# A nanobody at the junction of a helix and acidic loops

A surface that sets hydrocarbon beside carboxylates poses a problem of water. Covering its nonpolar parts releases water favorably, but covering its charges is costly unless new polar partners take the water's place. Here such a site belonged to a CMP/dCMP-type deaminase domain-containing protein from unclassified Candidatus Saccharibacteria, possibly represented by a single domain.

Target sequence: MMRSRDHAKLLEDAIAYTMARYEPNRHHVICVLATGRKLYRASHLDTSGGLDVCAEPIALSNAISEGDEDFVSLISVAWDGNDDTEPWVITPCGNCRQILSEYAPNLRVIIDGDTLETATIAELLPYPYSK

Starting nanobody: QVQLVESGGGLVQAGGSLRLSCAASERTLSRVVRGWFRQAPGKEREFVAAIRLLLDTTDYADSVKGRFTISRDNNKNTISLQMNSLKPEDTAVYYCAAGPPLTDDYRAEDFKHWGQGTQVTVSS

The two are predicted to dock like this:
Amino acid sequence: MMRSRDHAKLLEDAIAYTMARYEPNRHHVICVLATGRKLYRASHLDTSGGLDVCAEPIALSNAISEGDEDFVSLISVAWDGNDDTEPWVITPCGNCRQILSEYAPNLRVIIDGDTLETATIAELLPYPYSK
Amino acid sequence: QVQLVESGGGLVQAGGSLRLSCAASERTLSRVVRGWFRQAPGKEREFVAAIRLLLDTTDYADSVKGRFTISRDNNKNTISLQMNSLKPEDTAVYYCAAGPPLTDDYRAEDFKHWGQGTQVTVSS
Repeated sequence: MMRSRDHAKLLEDAIAYTMARYEPNRHHVICVLATGRKLYRASHLDTSGGLDVCAEPIALSNAISEGDEDFVSLISVAWDGNDDTEPWVITPCGNCRQILSEYAPNLRVIIDGDTLETATIAELLPYPYSK
Repeated sequence: QVQLVESGGGLVQAGGSLRLSCAASERTLSRVVRGWFRQAPGKEREFVAAIRLLLDTTDYADSVKGRFTISRDNNKNTISLQMNSLKPEDTAVYYCAAGPPLTDDYRAEDFKHWGQGTQVTVSS
């Protein structure tokens, strides 16, 4: 299984993929989801008119579609395309935290790009929506 | 804008040593891959060595393992390549590069920033 020592590789992968796939107003946020088997990468979809699709649910769906639900850790990064900056870690939005809480409750999310500190979904969303 | 500048090339006898340096012009990109490639006349640019700054790990082409060492300056945006036991077949223009390589095979097309090159000539 993937462990915390692999979080630096996860950050590097997210940074590399973000820089390689950056396109302003189309894809500038990348999520990398690590399972016990492999990495699943996804770009967000940035559209006119506010119909954006977050990267985290797409990465989750990619793994599920391959029959892989051994979710271990997740990182999301954003970049502004500026040569003087590097992609930076962001945390999932509230909508994505709810989705992750229902599908991957044991997932650890990397929340800081310098320390590689992680948080559980429960820490990120202490009072999830419930019916 | 990131600019990379090589220095330290020159003429050396076989068995000798050289140390190449690659300075970045501005702010440290601390989370990228920095590397060295070389191109001999009539040949394609080939991978020599890389340092993955985030992981602090190094990789080398088989032809230079044990003879070349890539390192970083802790206080500067400078990457160095110590080249020992030089052979005539090491003769080439050496280029430093930076970028987010998408694979561990260090393909030249995956690097975004390149220096202008420095000539290394090893005489027999």

The structures and the effects of edits on binding were all computed, not measured. Residues are numbered sequentially along each chain, without an antibody numbering scheme.

In the starting model, the binder's CDR2 and CDR3 loops lay against a target helix spanning A8 to A20, while CDR1 reached the target's loop residues E86, G113 and D114. Each variant was made from the working design, the best so far, and compared with it.

## Contacts from the three CDRs

The edit L to R at position 29, in CDR1, was predicted to leave binding about the same. The leucine had only grazed target E86, and the arginine variant made a backbone hydrogen bond to it. The new charge found no salt bridge, and the edit was not kept.

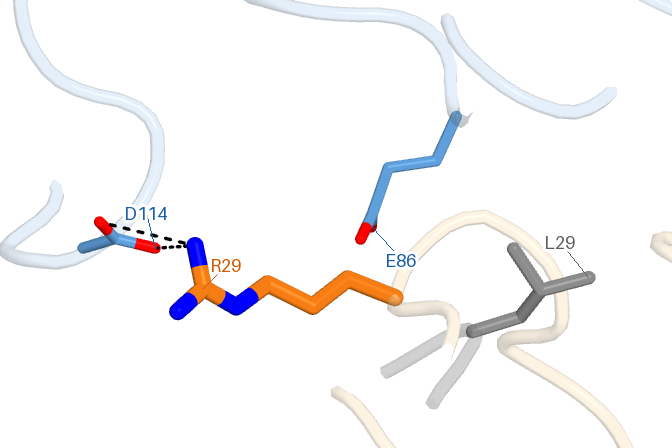
L to R at position 29 near target E86 and D114, with the old binder overlaid on the new pose, the old side chain gray, the new one orange and target residues blue. In every panel, a dashed line is a polar contact in that particular model; some don't hold up in repeat predictions, and the text doesn't count them.

In CDR2, L to D at position 54 was predicted to impair binding severely. The leucine had rested against L11 and E12 of the target helix, whereas the variant could not be placed reliably. Aspartate probably both removed a nonpolar contact and brought negative charge close to E12. The leucine stayed.

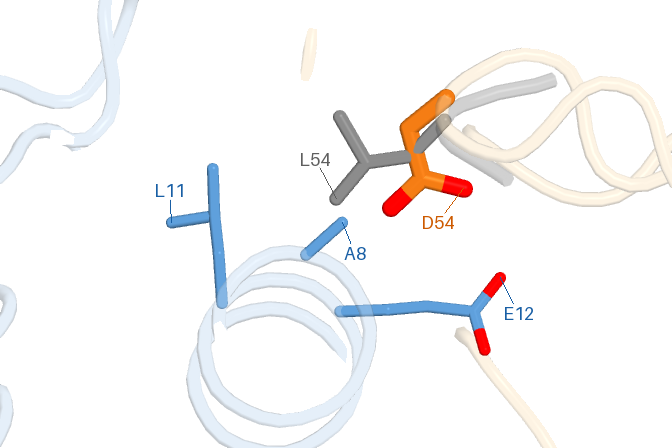
L to D at position 54, overlaid on the earlier pose, with target A8, L11 and E12.

Changing P to E at position 101, in CDR3, was also predicted to impair binding greatly, and was discarded. The proline had made only light contact with target A16, yet no dependable pose emerged for the variant. A carboxylate may have been ill suited to a helical face offering hydrocarbon and the like charge of E12.

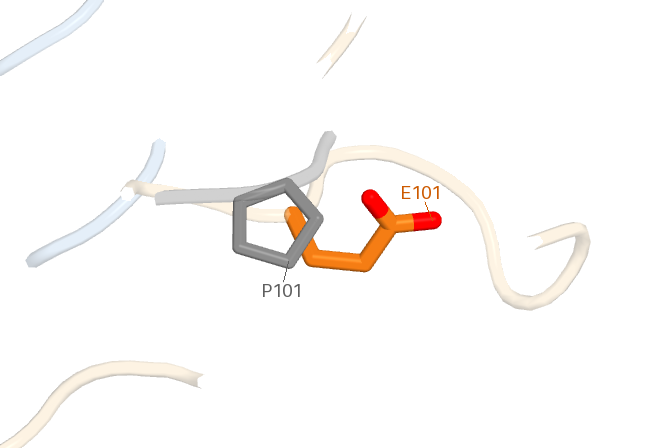
P to E at position 101, with no target residue near enough to be drawn.

## The acidic loops and CDR3

The edit S to K at position 30, in CDR1, was predicted to improve binding. Serine had hydrogen-bonded to target E86 through both backbone and side chain. Lysine kept the backbone bond and formed a salt bridge with target D114, suggesting that a long, positive side chain made better use of this acidic patch. The variant became the working design.

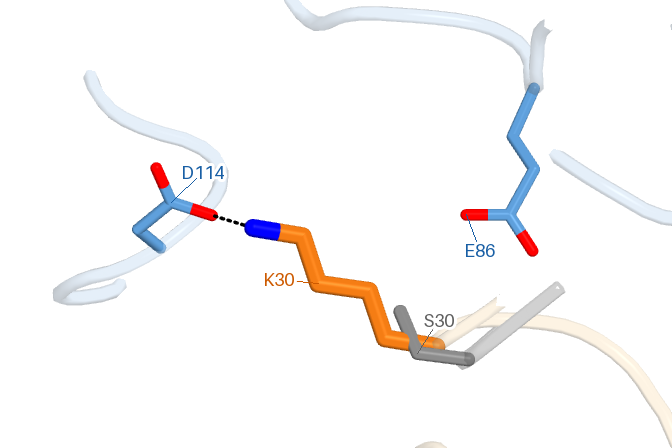
S to K at position 30, with target E86 and D114.

Exchanging T to D at position 103, in CDR3, made no appreciable difference to predicted binding. Neither residue held a persistent contact with the target, so the added charge presumably remained in water. The working design was unchanged.

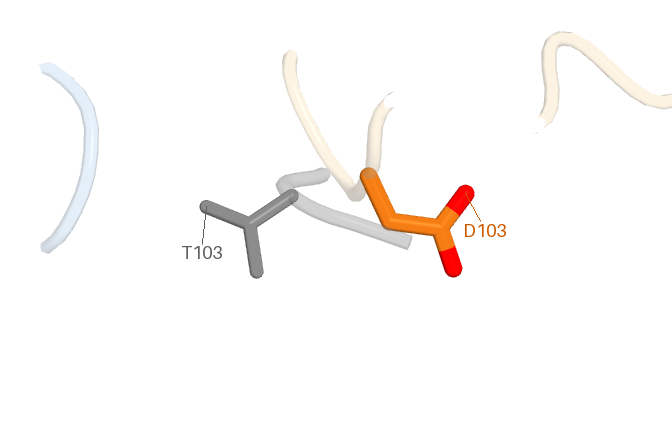
T to D at position 103, with no target residue within drawing range.

One variant combined L to D at position 55, P to Y at position 101 and H to K at position 113, and was predicted to impair binding sharply. In the working design, binder L55 had lain against target A8, K9 and E12, binder P101 against E12, I15 and A16, and binder H113 against D83. The variant had no trustworthy pose and was dropped. Aspartate near E12 was a plausible liability, but the three effects could not be separated.

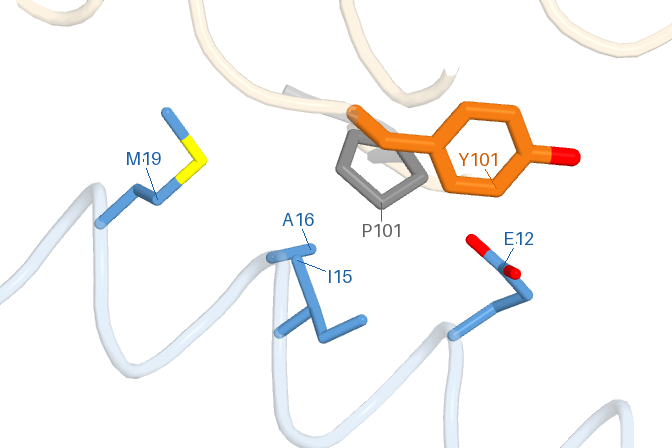
P to Y at position 101, with target E12, I15, A16 and M19.

Within CDR3, T to D at position 103, D to G at position 104 and K to R at position 112 were together predicted to improve binding. Positions 103 and 104 had no lasting target contact before or after. Where lysine had brushed target M19 and W79, arginine lay against W79 and formed a salt bridge with D83. Binder P100 also gained contact with target A16, while P101 lost E12 and A16.

A flat, charged guanidinium group suits an aromatic ring beside a carboxylate, which offered a likely explanation, although no variant isolated this edit. All three edits were carried forward.

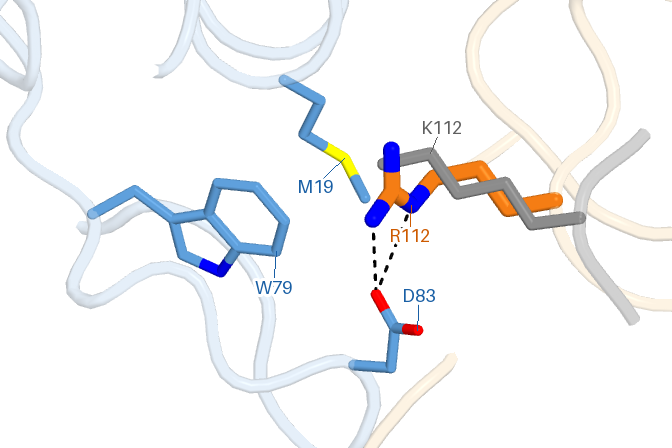
K to R at position 112, with target M19, W79 and D83.

## The helical face and its borders

In CDR2, L to W at position 55 was predicted to impair binding. Leucine had covered target A8, K9 and E12, but tryptophan reached only A8 and K9. The rigid ring may have fitted the helix less well than a compact, branched side chain, and leucine was retained.

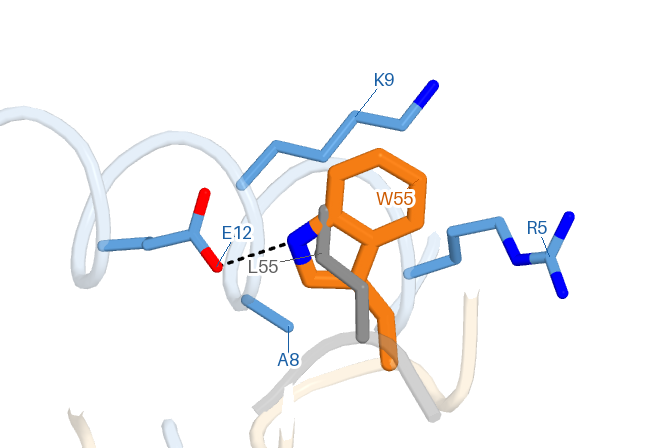
L to W at position 55, with target R5, A8, K9 and E12.

The combination of R to K at position 52, L to Y at position 55 and L to I at position 102 was predicted to impair binding heavily. Binder R52 had formed a salt bridge with target E12, L55 had covered A8, K9 and E12, and L102 had met A16, Y17 and A20. With these helix contacts all altered at once, no credible pose was found, and no single edit could be blamed. None was kept.

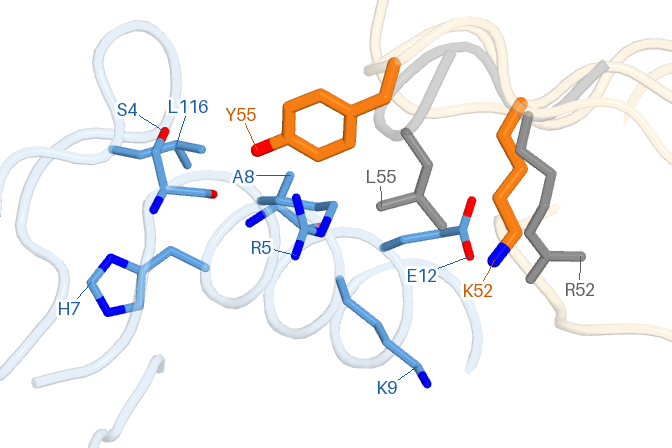
R to K at position 52 and L to Y at position 55, overlaid on the earlier pose, with target residues including R5, A8, K9 and E12.

Applied to the current working design, L to R at position 29 was predicted to impair binding. In place of leucine's glancing contact with target E86, arginine made a backbone bond to E86 and engaged D83 through packing, a hydrogen bond and a salt bridge. However, binder V2 and T28 lost hydrogen bonds to target D84, and V32 lost its bond to E86.

This edit had been neutral earlier, so its cost apparently depended on context, perhaps because reaching D83 disturbed neighboring bonds. It was set aside.

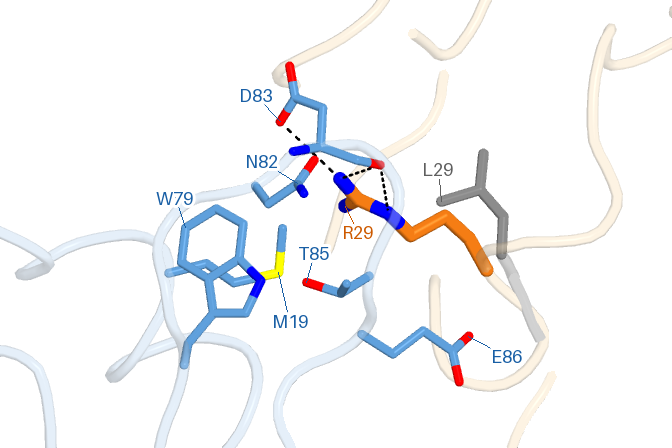
L to R at position 29, with target residues including W79, D83, T85 and E86.

For V to Y at position 32, in CDR1, the prediction was impaired binding. Valine had packed against target E86 and bonded to it through the backbone. Tyrosine touched M19 and E86 and hydrogen-bonded to the backbone of T85, but gave up the bond to E86. Binder R31 and P101 gained contacts, while P100 lost target A16 and L102 lost A20. The larger ring may have unsettled CDR3 on the helix, and valine remained.

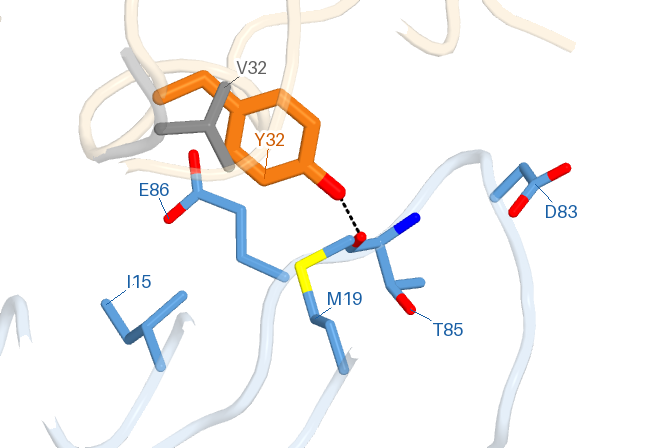
V to Y at position 32, with target I15, M19, D83, T85 and E86.

The edit P to L at position 101 was predicted to improve binding, and joined the working design. Proline had skimmed target A16, leucine skimmed both E12 and A16, and binder L55 lost its contact with E12. These small changes did not explain the gain. Set beside the glutamate variant, it suggested a preference for an uncharged, aliphatic side chain here.

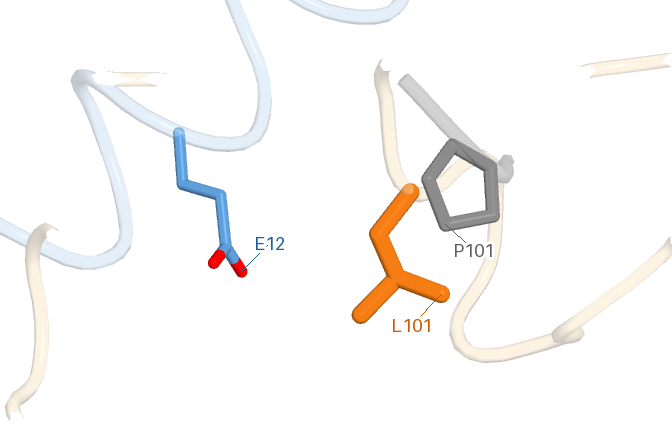
P to L at position 101, with target E12.

On its own, L to Y at position 55 was predicted to impair binding by a wide margin. Tyrosine kept leucine's contacts with target A8 and K9 and added packing and a hydrogen bond to E12, while binder L29, R31 and R52 also gained contacts. In CDR3, however, D103 lost a hydrogen bond it had by then formed to target Y17, and R112 left W79. As with tryptophan, the ring may have suited the overall fit poorly despite making local contacts. The edit was rejected.

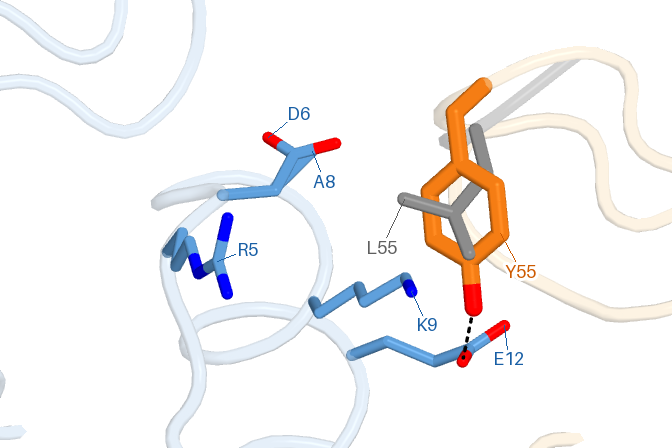
L to Y at position 55, with target R5, D6, A8, K9 and E12.

Together, T to P at position 28, P to G at position 100 and R to F at position 112 were predicted to impair binding drastically. Binder T28 had hydrogen-bonded to the backbone of target D84, P100 had covered A16 and M19, and R112 had engaged M19, W79 and D83. The variant's pose was uncertain, and it was not pursued. Losing a hydroxyl, a rigid ring or a positive charge could each have contributed.

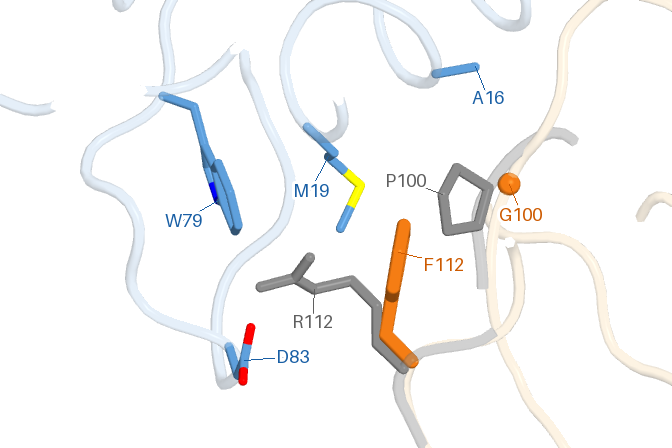
P to G at position 100 and R to F at position 112, overlaid on the earlier pose, with target A16, M19, W79 and D83.

## CDR1 beside E86 and D114

With K to R at position 30, predicted binding was essentially preserved. Arginine reproduced lysine's backbone bond to target E86 and salt bridge with D114, and binder V32 gained contact with target M19. Either long cation seemed to serve, and lysine stayed.

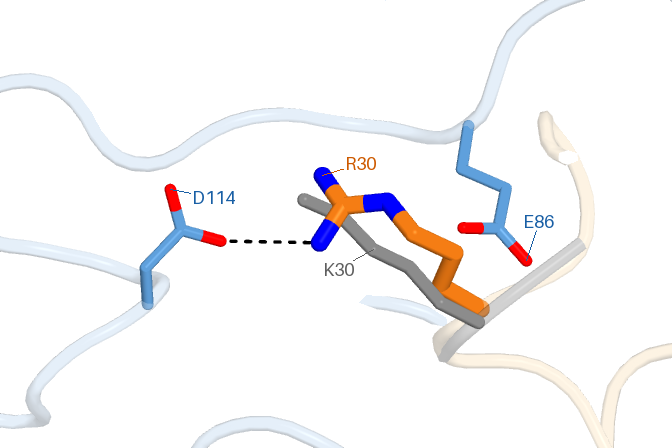
K to R at position 30, with target E86 and D114.

The edit R to S at position 31 was predicted to impair binding profoundly. Arginine had packed against target I15, E86 and G113, made a backbone bond to E86, hydrogen-bonded to the backbones of P87 and G113, and paired with D114. Serine held no stable contact. Binder L29 and K30 found new contacts, but Q1, V2 and T28 all lost their bonds to target D84. Arginine, which appeared to anchor the region, was kept.

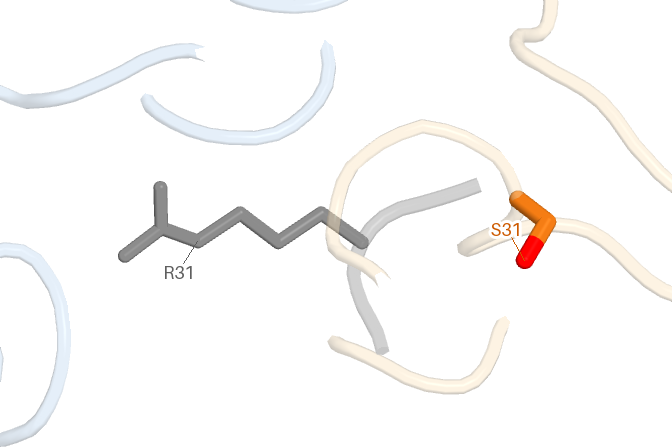
R to S at position 31, with the old binder overlaid on the new pose and no target residue close enough to be drawn.

Changing R to Y at position 31 was likewise predicted to impair binding severely. Tyrosine sustained none of arginine's contacts, and the pose shifted. Binder L29 and K30 again picked up contacts while the same bonds to target D84 disappeared. Bulk evidently could not replace arginine's charge and hydrogen-bond donors, so the working design stood.

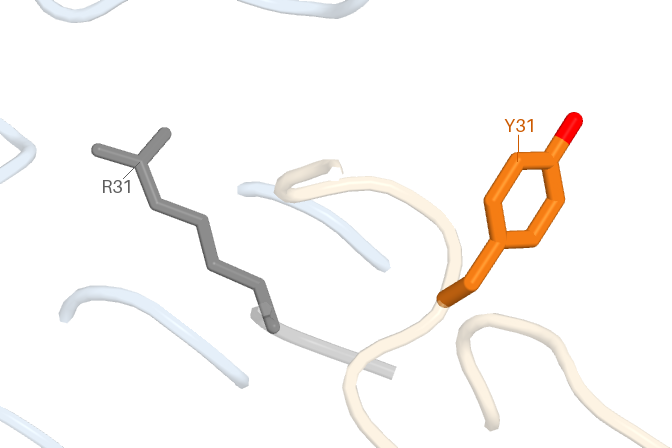
R to Y at position 31, with the old binder overlaid on the new pose and no target residue near enough to appear.

## The interface as a whole

The best design carried S to K at position 30, P to L at position 101, T to D at position 103, D to G at position 104 and K to R at position 112. It was predicted to bind far better than the starting nanobody, although its modelled interface was only moderately certain.

Final nanobody: QVQLVESGGGLVQAGGSLRLSCAASERTLKRVVRGWFRQAPGKEREFVAAIRLLLDTTDYADSVKGRFTISRDNNKNTISLQMNSLKPEDTAVYYCAAGPLLDGDYRAEDFRHWGQGTQVTVSS

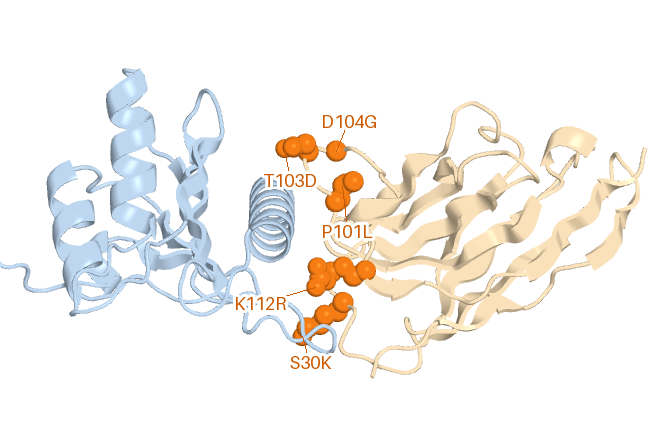
The final complex, with the target pale blue, the binder pale orange and side chains that differ from the start shown as orange spheres.

At the target's acidic loops, the predictions favored long, positive side chains on the binder: arginine at 31 above all, lysine or arginine at 30 facing D114, and probably arginine at 112 between W79 and D83. They also favored preserving the hydrogen bonds from binder Q1, V2 and T28 to target D84, and from V32 to E86.

Along the target helix, they favored leucines at binder positions 54, 55 and 101. Binder P100 and L102 supplied further nonpolar contact and R52 paired with target E12, although these were never edited singly. The predictions argued against carboxylates at 54 or 101, aromatic rings at 31, 32 or 55, a short side chain at 31, and arginine at 29, where a new salt bridge came at the expense of existing bonds.